Side-chain preferences of a minibinder against a bacterial thioesterase

The target was a bacterial thioesterase, a type of enzyme that hydrolyses thioester bonds. Its binding site comprised the edge of a β-sheet, a neighbouring helix and the loop leading into that helix.

Target sequence: MSETPTFAMWHKLAGKPGGKQLFSAAMCLRVPYFRTVLPSVRELRPGHCEVTAPKWWGVYNHIRTFHAIAACNLAEIAMGMLAEATVPTTHRWLPKGMTVRYVAKAETGLRAVAALPELPEFGEDGFDLDVPVTISDTNGRPVVTGTITIWVTPKKR

Starting sequence of the 85-residue minibinder: DVTDDDFESISMRYDGDRATYEAVFRGYEDFEFDFERLSPGSLDLTVYYGGREVRRMRLYGIDFYVSLPVSALMYRIAVEVLRAQ

Co-folded model of the target and the binder:
Amino acid sequence: MSETPTFAMWHKLAGKPGGKQLFSAAMCLRVPYFRTVLPSVRELRPGHCEVTAPKWWGVYNHIRTFHAIAACNLAEIAMGMLAEATVPTTHRWLPKGMTVRYVAKAETGLRAVAALPELPEFGEDGFDLDVPVTISDTNGRPVVTGTITIWVTPKKR
Amino acid sequence: DVTDDDFESISMRYDGDRATYEAVFRGYEDFEFDFERLSPGSLDLTVYYGGREVRRMRLYGIDFYVSLPVSALMYRIAVEVLRAQ
Repeated sequence: MSETPTFAMWHKLAGKPGGKQLFSAAMCLRVPYFRTVLPSVRELRPGHCEVTAPKWWGVYNHIRTFHAIAACNLAEIAMGMLAEATVPTTHRWLPKGMTVRYVAKAETGLRAVAALPELPEFGEDGFDLDVPVTISDTNGRPVVTGTITIWVTPKKR
Repeated sequence: DVTDDDFESISMRYDGDRATYEAVFRGYEDFEFDFERLSPGSLDLTVYYGGREVRRMRLYGIDFYVSLPVSALMYRIAVEVLRAQ
């Protein structure tokens, strides 16, 4: 199975002391807009990603809750990491759509989980892949729920 | 005044060089943000509120894939439109 460079880096780092933090820092450097949320990738494997984000002054809204747009961005980060761990290098993926609902105020740091109910097969045809995402606060209360859809296609030569 | 807490949902759809975002605020009509890529790094944005066009602008240095800069822009425009209501 050909892994993306991102997932290969996770394998090299995640089992080492401080490796998850180093991986997360490296991702923030490679994709600068991610660091405005300060994501920390906690788990990454095919079909699954867990990312946390602290509540800090850069993500506060004016009433000192986690900015709704930043929470939405965290969901996208979790999906993107899941896709990097799940979609092989024989295929590519592009965002196709997203629907998320804000079901509670984001008053603490947040934990986003993107998880597929089952791994898809990667054949010769393109297909839509729906990625469920849930964001919870530090008390386990859901804040954002939704689905992000990506379009997965085989690469051509 | 509209606040970040009034956000109910966001959905989006991509179709080639076009992207449509729908933003719902509790107690308000829906927003639609229609992006069209004119060239690499150049977008036209048309904003609808309750089905009426309320803004139109050209953007540079932005991609319409979901990201913090695009989301922040949409929020700011929505707040400005709702304050005028």

All structures here were computed, so every effect on binding is a prediction rather than a measurement.

In the starting model, the binder's first strand paired with the target strand running from Leu94 to Tyr102. Binder residues Glu8, Ile10, Met12 and Tyr14 made backbone hydrogen bonds to target Tyr102, Val100, Met98 and Lys96, respectively. The binder's helix rested against target Ile69, and its N-terminal loop reached target His67 and Ala68. Each binder mutant was made from, and compared with, the best design so far, called the reference.

The first mutant combined Phe7→Tyr with Glu8→Asn and was a poorer predicted binder than the start. Phe7 had lain against target Ala68 and Tyr102, while Glu8 paired with the Tyr102 backbone. The mutant could not be placed reliably on the target, so its contacts offered no explanation.

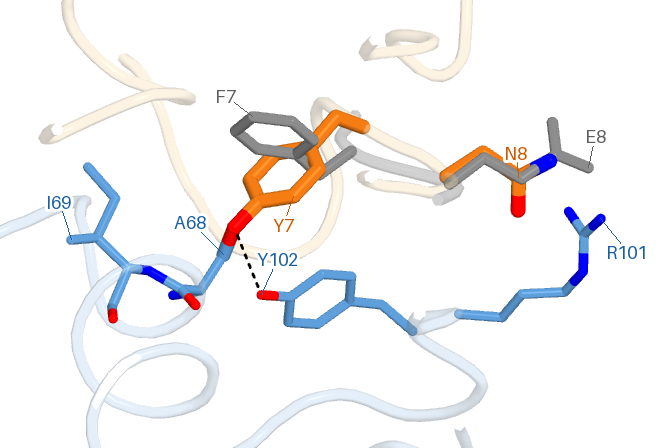
Phe7→Tyr and Glu8→Asn near target Ala68 and Tyr102, with old side chains in gray, new ones in orange and target residues in blue. Dashes in these pictures mark polar contacts in a single prediction; only those that persist from model to model count as bonds in the text.

Met12→Val with Val66→Ala gave a large predicted gain. Val12 kept the backbone bond and packing with target Met98 and added Gly97, while position 66 stayed at the fringe of the interface. Binder Tyr14 also gained target Gly97, and binder Tyr75 reached target Phe66. A short, β-branched valine may have suited the paired strand better than flexible methionine, although neither mutation was tested alone. Both entered the reference.

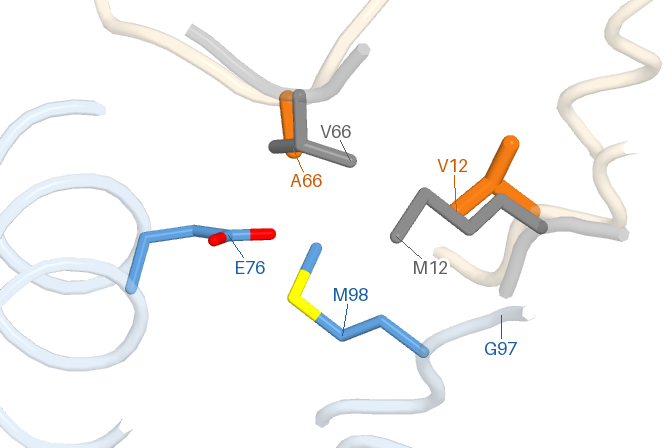
Met12→Val and Val66→Ala with target Glu76, Gly97 and Met98.

With Ser11→Asn and Val12→Leu, predicted binding was reduced. Asn11 hydrogen-bonded to target Thr99, which serine had simply touched, but Leu12 and binder Tyr14 both lacked the contact with target Gly97. The new polar bond apparently did not compensate for a looser fit along the strand, and the pair was dropped.

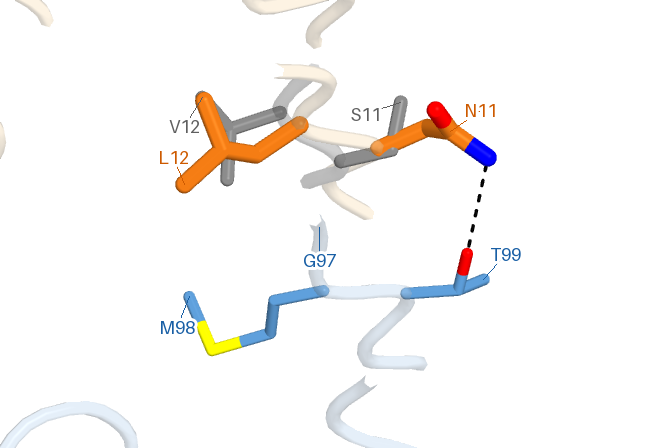
Ser11→Asn and Val12→Leu beside target Gly97, Met98 and Thr99.

Tyr14→Gln was predicted to be strongly deleterious. The tyrosine had covered target Pro95, Lys96 and Gly97, and the mutant yielded no dependable binding geometry. Proline and glycine offer surfaces on which an aromatic ring can lie, and a flexible amide was probably a poor substitute. Tyr14 stayed.

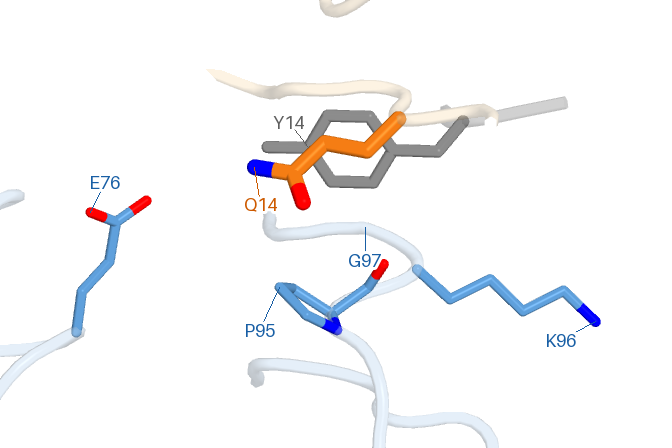
Tyr14→Gln with target Pro95, Lys96 and Gly97.

Phe7→Ile produced a far better predicted binder and was carried forward. Isoleucine kept the contact with target Tyr102 but gave up Ala68. Nearby, binder Thr3 now met target His62, and binder Asp4 hydrogen-bonded to target Asn61, although a few other contacts disappeared. The smaller hydrophobic side chain may have let the binder's N-terminal loop settle more favourably against the target loop.

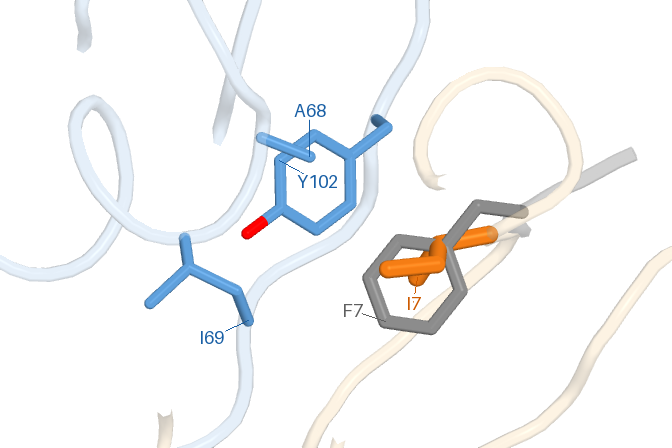
Phe7→Ile near target Ala68, Ile69 and Tyr102.

Tyr75→Phe was inferior by the score. From the binder's helix, tyrosine had leaned on target His67 and Ile69, whereas phenylalanine only grazed His67. The hydroxyl may have helped position the ring at this partly polar patch. The reference kept tyrosine.

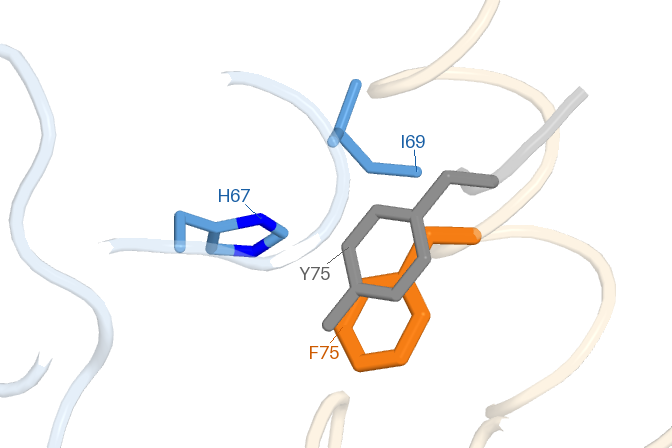
Tyr75→Phe beside target His67 and Ile69.

Val12→Phe together with Tyr65→Val brought a large predicted loss. Phe12 preserved the strand pairing and touched target Gly97 and Met98, but Val65 made no lasting contact where tyrosine had covered target Pro95. Either uncovering the proline or crowding the strand could have been responsible, and neither mutation was kept.

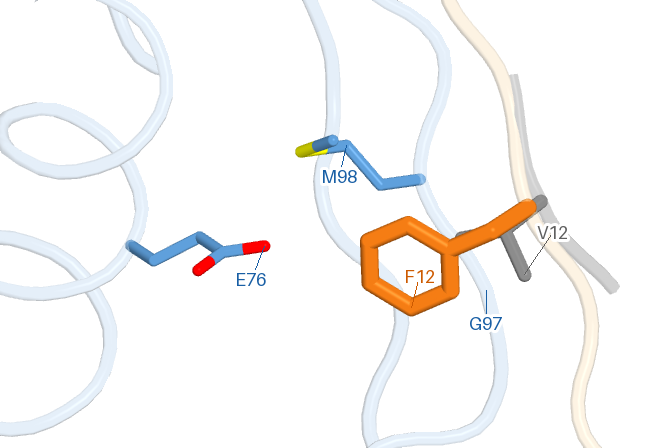
Val12→Phe with target Glu76, Gly97 and Met98.

For Asp4→Tyr plus Ser11→Tyr, predicted binding was greatly reduced. Asp4 had hydrogen-bonded to target Asn61 and the backbone of Ala68, whereas Tyr4 merely rested on His67. Tyr11 only brushed target Met98 and Thr99, and the binder shifted as a whole. Disruption at either position may have contributed, and the reference stood.

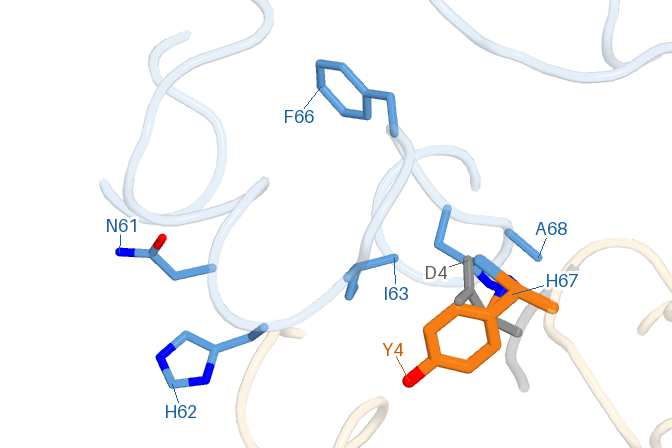
Asp4→Tyr among target Asn61, His62, His67 and Ala68.

Asp4→His, on its own, made a much poorer predicted binder and was discarded. Histidine hydrogen-bonded to target His67 but lost Asn61 and Ala68. Binder Thr3 left target His62, and binder Asp5 traded its bond to target Asn61 for a salt bridge with Lys105. Target Ala68 lay at the start of a helix, where exposed backbone NH groups generally favour a small carboxylate, so aspartate probably anchored the whole binder loop there.

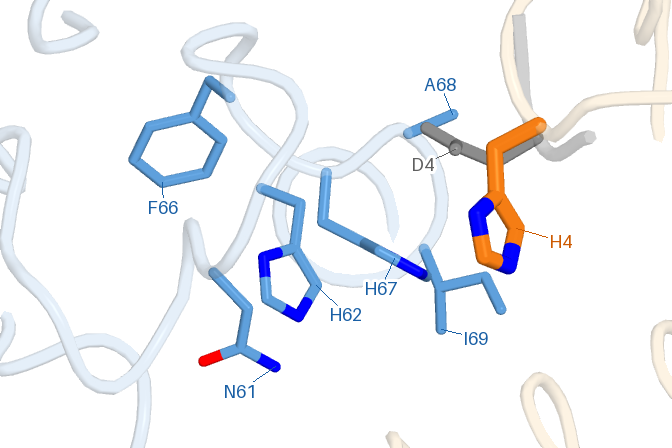
Asp4→His near target Asn61, His67 and Ala68.

Ser9→Ala with Tyr14→Asn was far inferior by the score and was not retained. Ala9 still touched target Arg101. Asn14 kept its backbone bond and packing with target Lys96 but no longer reached Pro95 or Gly97. Taken with the glutamine mutant, this suggested that position 14 needed its broad ring as well as its backbone pairing.

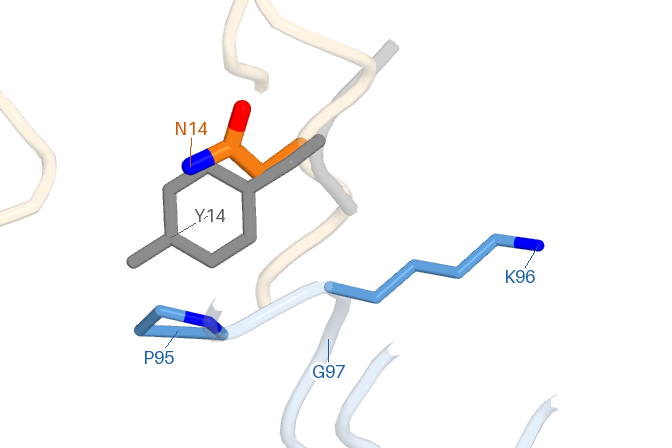
Tyr14→Asn beside target Pro95, Lys96 and Gly97.

Combining Asp4→Tyr and Val12→Tyr led to a large predicted loss. Tyr12 added packing and a hydrogen bond with target Glu76, while Tyr4 lay against target Thr65, Ala68 and Ile69 without either of aspartate's hydrogen bonds. Extra contact surface seemingly could not replace that polar anchor, and the reference was unchanged.

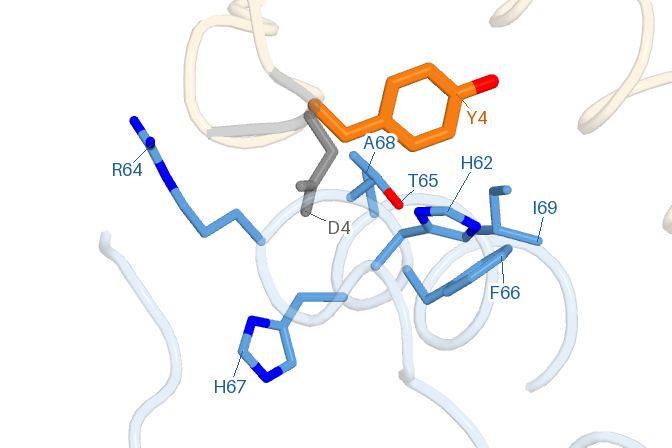
Asp4→Tyr with target Thr65, Ala68 and Ile69.

Asp4→Met and Val12→His were together predicted to be highly deleterious, and were set aside. Met4 touched target Ala68 and Ile69 but formed no hydrogen bonds, and its neighbours Thr3 and Asp5 let go of target His62 and Asn61. His12 maintained the pairing with target Met98. The missing aspartate was again a likely cause, though a cost from histidine could not be excluded.

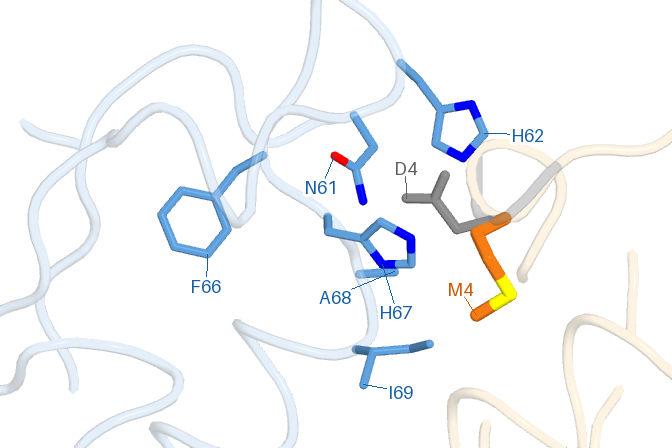
Asp4→Met near target Asn61, Ala68 and Ile69.

With Ala23→Met and Ser71→Leu, predicted binding was improved. Serine had touched only target Ile69, whereas Leu71 spanned Ile69 and Cys72. Met23, on the binder's second strand, came just within reach of target Ile69, where alanine had made no consistent contact. Binder Ile10 and Leu68 also gained target Cys72 and Ile69, respectively. The pair plausibly filled out a hydrophobic cluster around the target helix, and this mutant became the reference.

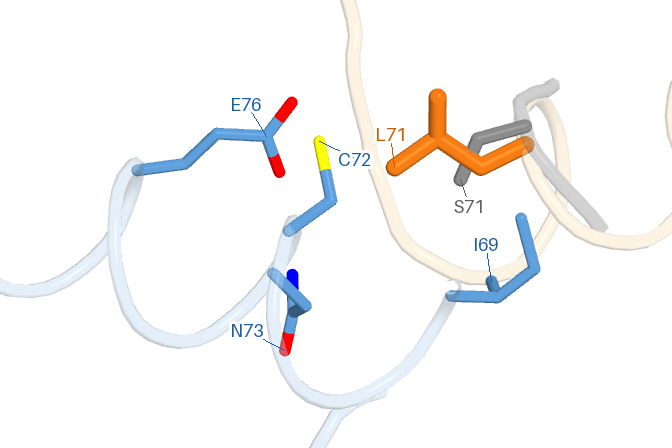
Ser71→Leu with target Ile69, Cys72, Asn73 and Glu76.

The mutant carrying Asp4→His and Ala66→Ile was a poorer predicted binder. Ile66 packed against target Met98, which alanine had only skimmed. His4 bonded to the backbone of target Arg64 in place of Asn61 and Ala68, and binder Asp5 moved from target Thr65 to Lys105. This fitted the earlier result for histidine alone, and neither mutation was adopted.

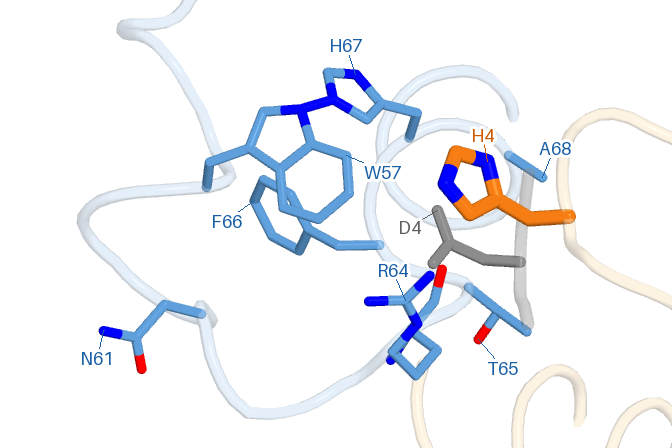
Asp4→His among target Asn61, Arg64, Thr65 and His67.

Glu8→Ala with Tyr75→Ala left predicted binding essentially unchanged. Ala8 retained the backbone bond to target Tyr102, an interaction that did not require the glutamate side chain. Ala75 kept target Ile69 and exchanged His67 for Phe66. The contacts did not clearly explain why alanine was tolerated when phenylalanine had not been, and both the background and the partner mutation could have mattered. The reference kept Glu8 and Tyr75.

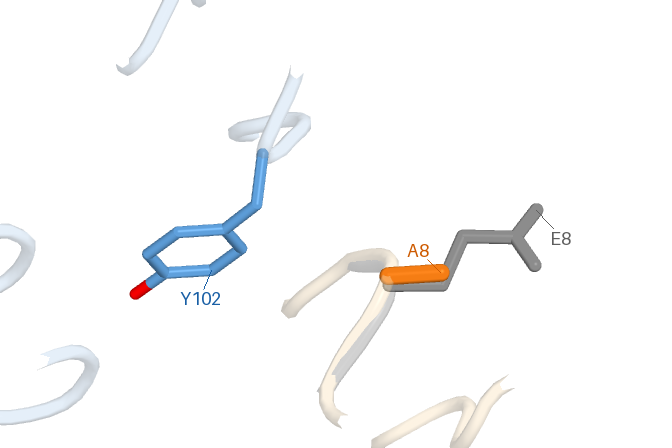
Glu8→Ala beside target Tyr102.

Thr3→Asp plus Ala66→Val was predicted to be about neutral and was not carried forward. Asp3 lost threonine's contact with target His62, while Val66 sat more closely against target Glu76 and Met98. The two effects may each have been small, or they may have cancelled.

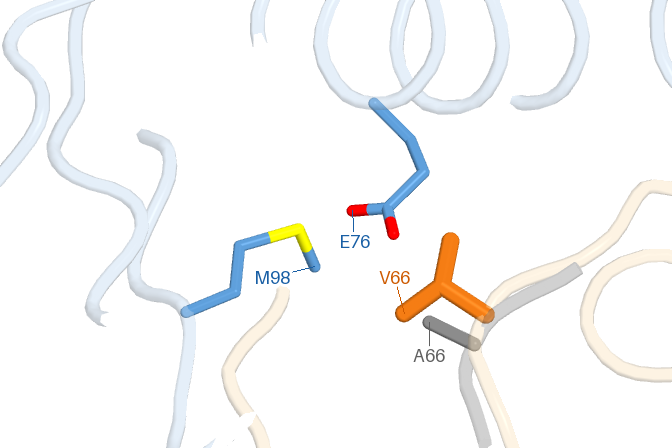
Ala66→Val with target Glu76 and Met98.

The best design overall therefore carried Phe7→Ile, Met12→Val, Ala23→Met, Val66→Ala and Ser71→Leu. It was a far better predicted binder than the start, and its interface was modelled with confidence.

Final sequence: DVTDDDIESISVRYDGDRATYEMVFRGYEDFEFDFERLSPGSLDLTVYYGGREVRRMRLYGIDFYASLPVLALMYRIAVEVLRAQ

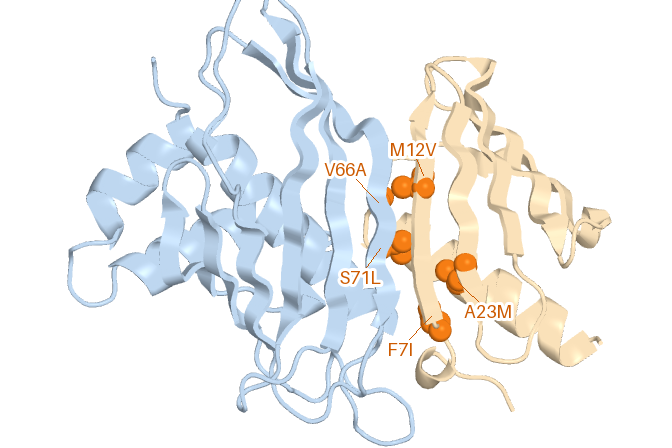
The final complex, with the target in pale blue, the binder in pale orange and side chains that differ from the start as orange spheres.

Taken together, the predictions favoured a binder whose strand paired with the target's sheet edge through positions 8, 10, 12 and 14. Along it, they favoured an aromatic Tyr14 over target Pro95 to Gly97, with binder Tyr65 alongside, and a compact valine at position 12, although larger residues there were only compared in double mutants. In the binder's N-terminal loop, they favoured Asp4 bonded to target Asn61 and the Ala68 backbone, and isoleucine over phenylalanine at position 7. Around target Ile69 and Cys72, they favoured hydrophobic side chains, with Leu71 and Met23 as a pair joining Ile10 and Leu68. Binder positions 3, 8 and 66 appeared more tolerant. The changes to avoid were bulkier, uncharged replacements for Asp4, polar amides at position 14, phenylalanine at position 75 and, less certainly, large side chains at position 12 or loss of the ring at position 65.